# A nanobody against an alpha/beta fold hydrolase from Pirellulaceae

Target sequence (possibly one domain of the hydrolase): MPAPSSHALILIHGLAAHWLIMSPLARRLQKQFGRVINWSYSSLWSGIERHGQQMAEQLQRLDDDPAVERIDLITHSMGGIIARLALAARLPAKMGRMVMLAPPNTGSHVARSLAPILGRICPPLMQLSDVERSFVASLPATTAVEIGIIAARHDLLVAEPRTHLSTEKEHIILPGMHSSLLWRKETAEQAAAFLASGRFRQNA

Starting nanobody: QVQLQESGGGLVQAGGSLRLSCAASGSSSIFASMGWYRQAPGKQREFVAISFLTGTFYAGSVKGRFTISRDNAKNTVYLQMNSLEPEDTAVYYCNVALRGKQYWGQGTQVTVSA

Backbone model:
Amino acid sequence: MPAPSSHALILIHGLAAHWLIMSPLARRLQKQFGRVINWSYSSLWSGIERHGQQMAEQLQRLDDDPAVERIDLITHSMGGIIARLALAARLPAKMGRMVMLAPPNTGSHVARSLAPILGRICPPLMQLSDVERSFVASLPATTAVEIGIIAARHDLLVAEPRTHLSTEKEHIILPGMHSSLLWRKETAEQAAAFLASGRFRQNA
Amino acid sequence: QVQLQESGGGLVQAGGSLRLSCAASGSSSIFASMGWYRQAPGKQREFVAISFLTGTFYAGSVKGRFTISRDNAKNTVYLQMNSLEPEDTAVYYCNVALRGKQYWGQGTQVTVSA
């Protein structure tokens, strides 16, 4: 069932990616939402908290728009961390549900390994590290939004246990790798199901 | 076991200021984050401010009016609340994070009268 024309969907890409990586997902979902925003940001040179503030401003503009009645989120990787900060800064009155794709909610071992080498020019690498005191390990709880998480079975960048949140509503694992998860038809179908009903589909 | 004790709440007139403190005991480690949440009657607990090791982050409703700071030697976080408004009335809870776990204080009441 298509979403009403007053429903907005924001897609948030991850580190070292371009909004184009989310375009196949956006295309698969565009009939179901009145507005699909494939959000663009420069992912390498600024800390995640700056992106969180920028996303909060985007969400506020949608919340203030009388043509919008509901806002849903789909995030990939670091995009999920950005969304958690944005929602903590200000929860939109029209906020619906969020689906997180391969989120490093408790960090990434690859980010830990690369941060000593590249962390000065790419601050998010330090922030996404899976060390105990990292930025991502210390984020505010996300309690006001129903969250579905989809992990990639063969994710070499974010281990599946690192995708969990204590406040998640559902968590599933789909075939694919960290980025190829985005391009699977089943990913779009499962995300749409969770955004609509708060539950993932039980079978393929 | 980490234990948190908030102080500094009270009654204040609109436009006034309060300073909240939260002292953590039961750990010698520096916390990954120390922060504040609040809960008004009949509402869900909401984020106010957090101090990470390398920076701070604020809820939009308090940015510019509230300032968070921390003293790692005392394991204490502070919230300076200026230009208080009646909608700031809530129980304020301290929150700290260590080793992926979050710990909560008992809360301190802040009441802002018109």

The site had two neighbouring parts. In one, the target's helical L85, A88 and A89 formed a nonpolar patch against binder F47 and F57, and binder G60 made a backbone hydrogen bond with A89. In the other, target E132 to P140 offered a charged loop, a short helix and hydrophobic side chains to all three CDRs and framework Y37.

All structures and binding outcomes here were computed, not measured. Residues are numbered sequentially along each chain, without an antibody numbering scheme. Every change is in the binder, and each mutant was compared with the working design, the best so far.

1. Y58V replaced a CDR2 tyrosine that only grazed target A89. Predicted affinity was lower, and the mutant could not be placed reliably on the target. So slight a contact does not explain the loss, although the ring may have supported the binder's own structure.

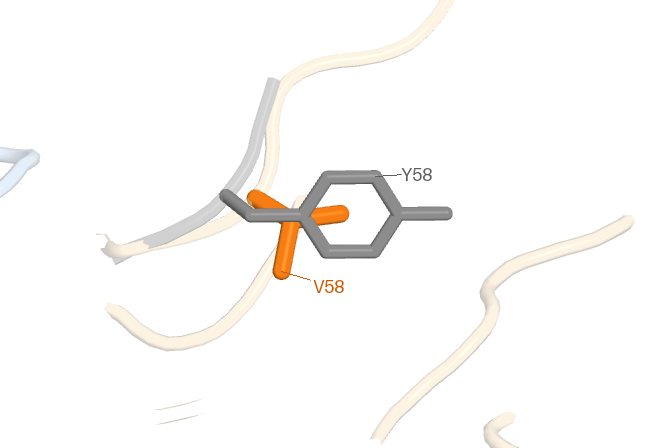
Y58V, with no target residue near enough to draw; in the close-ups, old side chains are gray, new ones orange and target residues blue. In every panel, a dashed line is a polar contact in that particular model; the discussion ignores those that don't recur across predictions.

2. F57Y added a hydroxyl to the CDR2 ring lying against target L85 and A89. Predicted affinity was about the same, and F57 stayed. Tyrosine kept those contacts, reached target E49 and Q53, and hydrogen-bonded to the L85 backbone. The new bond may only have repaid the cost of taking the hydroxyl out of water.

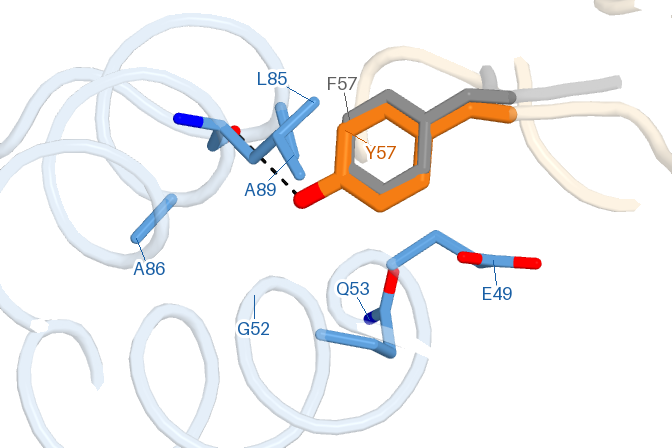
F57Y among target E49, Q53, L85 and A89.

3. F52Y+Y58H+A97P changed a ring resting on target F135 and L139, along with residues that brushed target A89 and S138, respectively. The mutant underperformed in silico and had no dependable pose. A hydroxyl in hydrophobic surroundings or a proline constraining CDR3 could have been responsible.

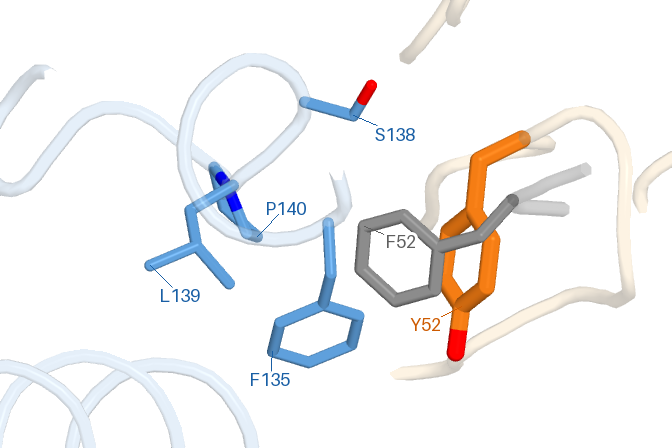
F52Y beside target F135, S138, L139 and P140.

4. F57R exchanged the ring on target L85 and A89 for a long, charged side chain. This mutant was predicted to bind worse, with no clear binding geometry. Given that tyrosine was tolerated, the nonpolar patch probably suited a ring better than a charge.

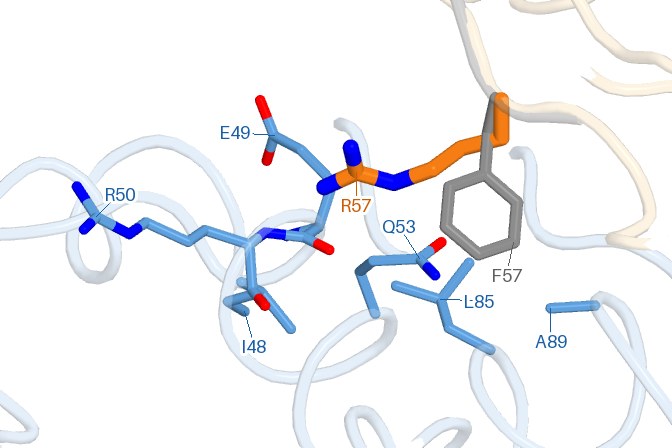
F57R laid onto the earlier design's pose, near target E49, Q53, L85 and A89.

5. F52L+A97P+R99K altered the ring on target F135 and L139, the alanine skimming target S138, and the arginine against target E132. It came out behind in the prediction, and its placement was uncertain. Like mutant 3, it both replaced F52 and introduced P97, so those effects could not be separated.

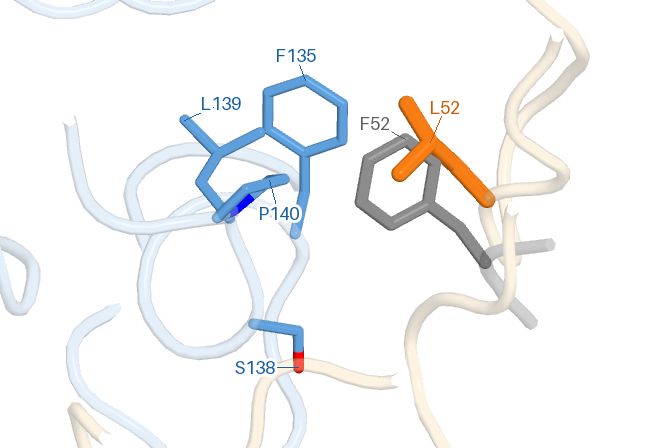
F52L beside target F135, S138, L139 and P140.

6. L53F+F57L+L98Y replaced a leucine against target R133, the ring on target L85 and A89, and a leucine marginally touching target E132. The combination was expected to reduce affinity and gave no trustworthy pose. Either the lost ring or crowding by the two new ones could account for this.

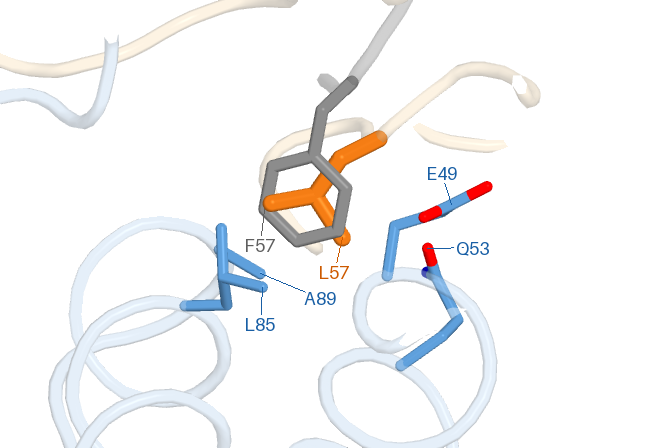
F57L near target E49, Q53, L85 and A89.

7. R99G removed the CDR3 side chain that leaned on target E132. Predicted affinity was higher, and this became the working design. Glycine made a backbone-to-backbone hydrogen bond with E132. Although arginine would seem a natural partner for glutamate, a flexible backbone that could approach the loop apparently served better.

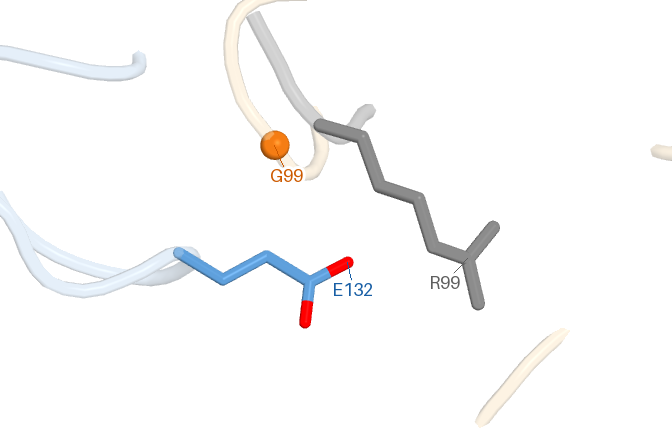
R99G next to target E132.

8. A32Y+F52W+A59L enlarged three residues. A32 had contacted target R133, F52 now lay among target L85, F135, S138 and L139, and A59 had grazed target A89. The mutant came out far ahead in the prediction and became the working design. Y32 spread across target R133, S134 and F135, while W52 met target E49 and F135 and hydrogen-bonded to S138. L59 only brushed target A88 and A89. Elsewhere, binder I30 gained a backbone hydrogen bond to R133 and I50 settled against S138, while T54 lost a bond to target Q127. The larger rings around F135 plausibly drove the gain, though no change was tested alone.

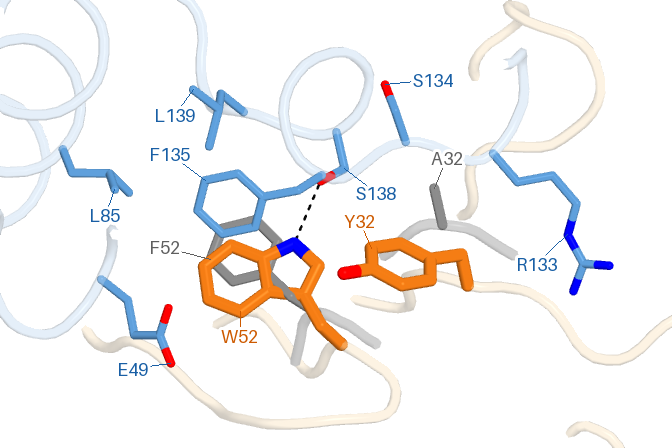
F52W and A32Y with target E49, L85, R133, F135 and S138.

9. Y32D+W52F+G100D changed both rings at target F135, plus the glycine that now held the backbone bond to target E132. Predicted affinity was far lower, and no pose was convincing. Reduced aromatic surface and new negative charge near E132 were both plausible causes.

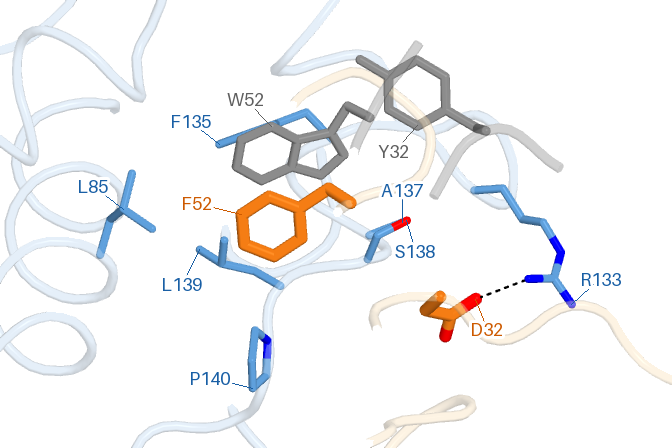
W52F and Y32D near target L85, R133, F135 and S138.

10. Y32E+T56H+F57I replaced the tyrosine spanning target R133 to F135, a threonine at the edge of target E49, and the ring now touching target E49, Q53, L85 and A89. It underperformed by a wide margin in silico. E32 retained only S134, H56 remained marginal, and I57 traded E49 for target G52. Binder I30 lost its bond to R133, and I50 shifted from target S138 to P140. New contacts from binder F47 to A89 and T54 to E49 did not compensate, perhaps because the aromatic coverage mattered more.

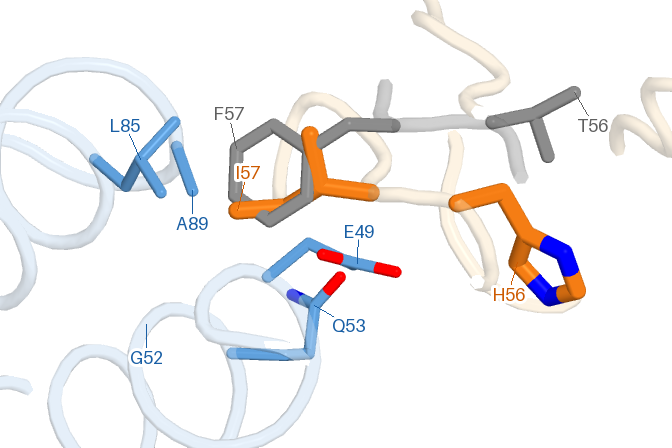
F57I and T56H near target E49, G52, Q53, L85 and A89.

11. S33V+L59I+G99S altered residues in light contact with target S138, the A88 and A89 pair, and E132, respectively. The mutant was predicted to bind far worse and lacked a settled pose. The old contacts offered little explanation, though added bulk or lost flexibility may have disturbed the loops.

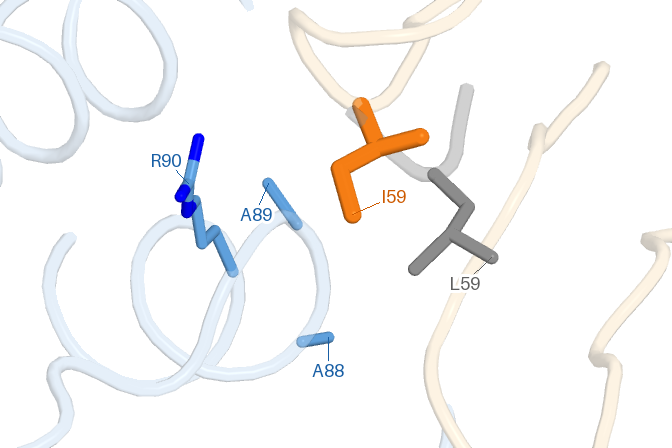
L59I near target A88, A89 and R90.

12. S29F+Y32D+W52F changed a serine skirting target R133 and the two rings at target F135. It fell far behind in the prediction, without a reliable placement. Sharing Y32D+W52F with mutant 9, it strengthened the inference that at least one of those rings was important.

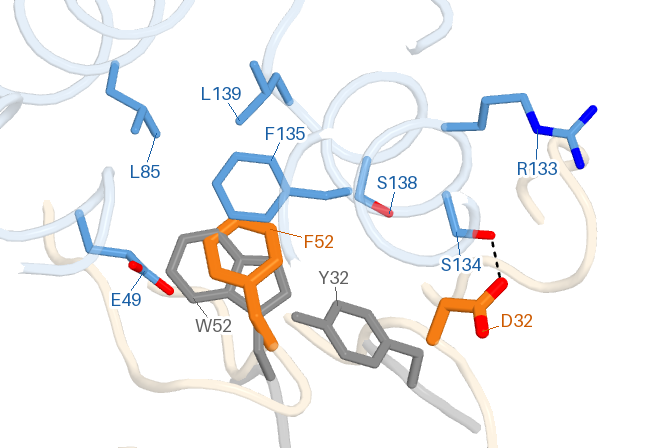
W52F and Y32D with target E49, R133, S134, F135 and S138.

13. I30L+S33L+Y58F replaced the residue whose backbone bonded to target R133, and two that lightly touched target S138 and A89. Predicted affinity was much lower, and the pose was unresolved. As in mutant 11, a larger side chain at 33 may have caused crowding, but the other changes could not be excluded.

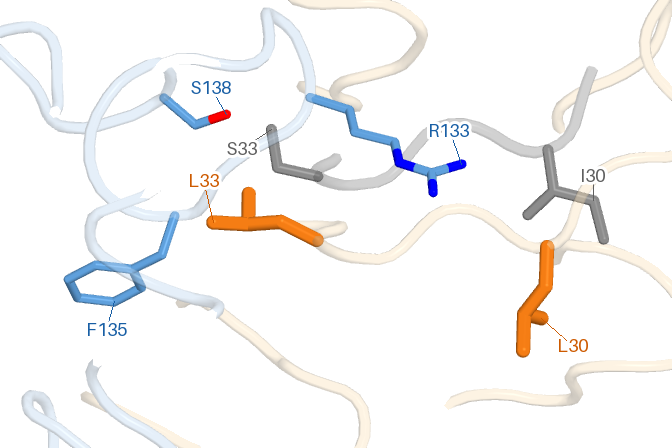
S33L and I30L near target R133, F135 and S138.

14. I30Y+G99E+Q102M changed that same R133 partner, the glycine grazing target E132, and a glutamine hydrogen-bonded to the backbone of target A137. The mutant came out about level in the prediction and was not kept. Y30 only skimmed R133, E99 lay against E132 despite their like charges, and M102 rested on target S138. New packing may have offset the lost bonds and the repulsion, and glycine was evidently not indispensable at 99.

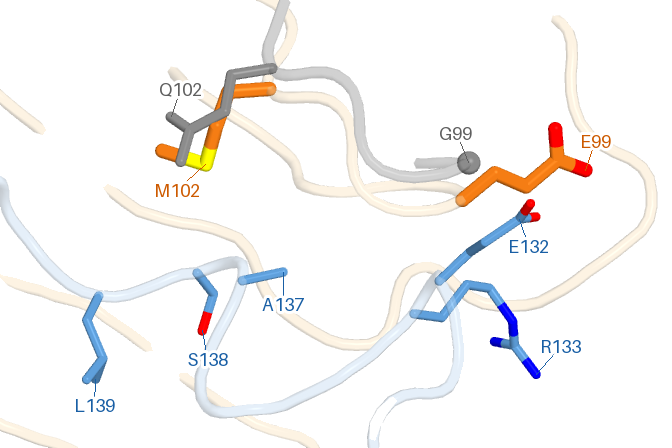
Q102M and G99E near target E132, R133, A137 and S138.

15. S29E placed an acid where serine had brushed target R133. Predicted affinity was essentially unchanged, and S29 stayed. Glutamate found no lasting target contact, and binder I30 lost its backbone bond to R133. A nearby opposite charge was not enough to produce a salt bridge.

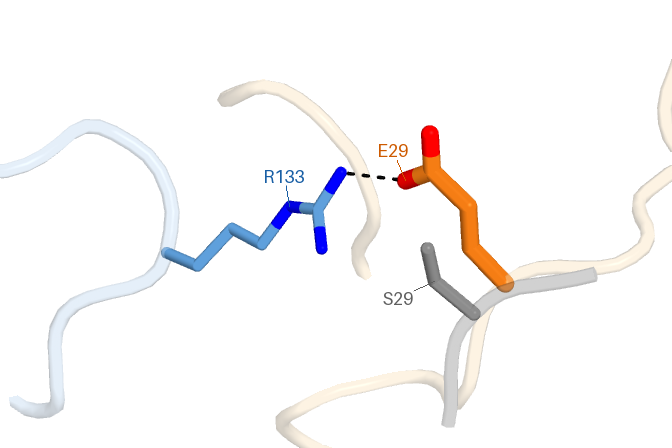
S29E near target R133.

16. Y32M+L59S+Q102H replaced the tyrosine over target R133 to F135, the leucine bordering target A88 and A89, and the glutamine bonded to target A137. It was expected to reduce affinity sharply, and no firm pose emerged. Every replacement of Y32 had now accompanied a large predicted loss, though always alongside other changes.

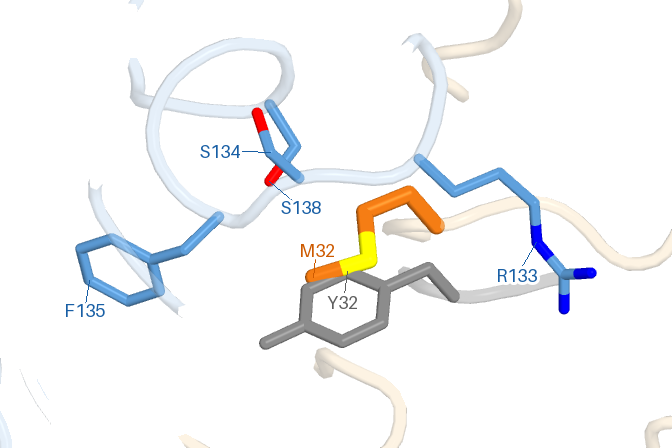
Y32M beside target R133, S134, F135 and S138.

17. S33G+L98I+G100K changed residues lightly touching target S138 and R133, and the glycine bonded to the backbone of target E132. The mutant outperformed the working design in silico and replaced it. G33 still only grazed S138 and K100 had no steady target contact, but I98 pressed against R133. Binder S27 and the S29 backbone gained hydrogen bonds to that arginine, and S29 also lay against it, while Y32 lost contact with it. The gain probably reflected this rearrangement around R133, which could not be assigned to one change.

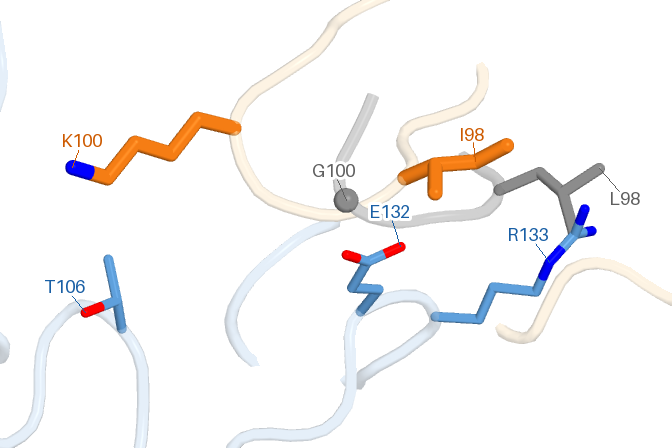
L98I and G100K near target T106, E132 and R133.

Mutant 17 was the best design overall. It carried A32Y+S33G+F52W+A59L+L98I+R99G+G100K and was predicted to bind far better than the starting nanobody, with a confidently modelled interface.

Final sequence: QVQLQESGGGLVQAGGSLRLSCAASGSSSIFYGMGWYRQAPGKQREFVAISWLTGTFYLGSVKGRFTISRDNAKNTVYLQMNSLEPEDTAVYYCNVAIGKKQYWGQGTQVTVSA

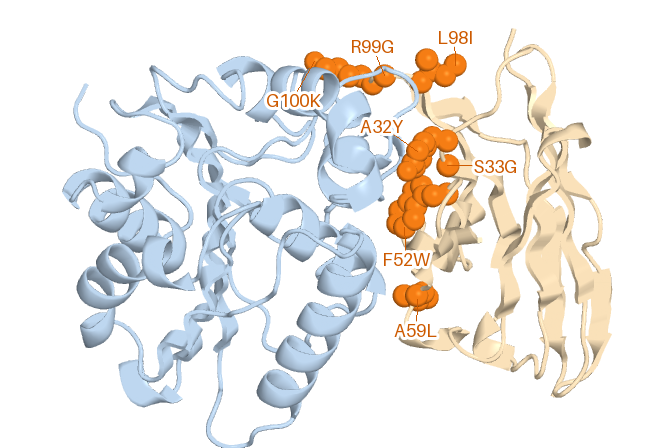
The final complex, with the target pale blue, the binder pale orange and side chains that differ from the start as orange spheres.

For this target, the predictions favored aromatic side chains at three binder positions. Y32 and W52 covered target F135, with W52 also bonding to S138, and F57 covered target L85 and A89, where tyrosine did about as well. Binder Y37, F47 and I50 supplied nonpolar contact with target P140, A88 and S138. The charged loop was engaged by uncharged groups: binder S27, S29, F31 and I98 surrounded target R133, and the G99 backbone bonded to E132, as the G60 backbone did to A89.

The predictions disfavored arginine at 57 and valine at 58 and, on the weaker evidence of combined changes, smaller rings or aliphatic residues at 52, loss of the ring at 32 or 57, bulk at 33 and proline at 97. Charge matching alone was a poor guide, since glutamate near target R133 brought no predicted gain and glycine did better than arginine beside target E132.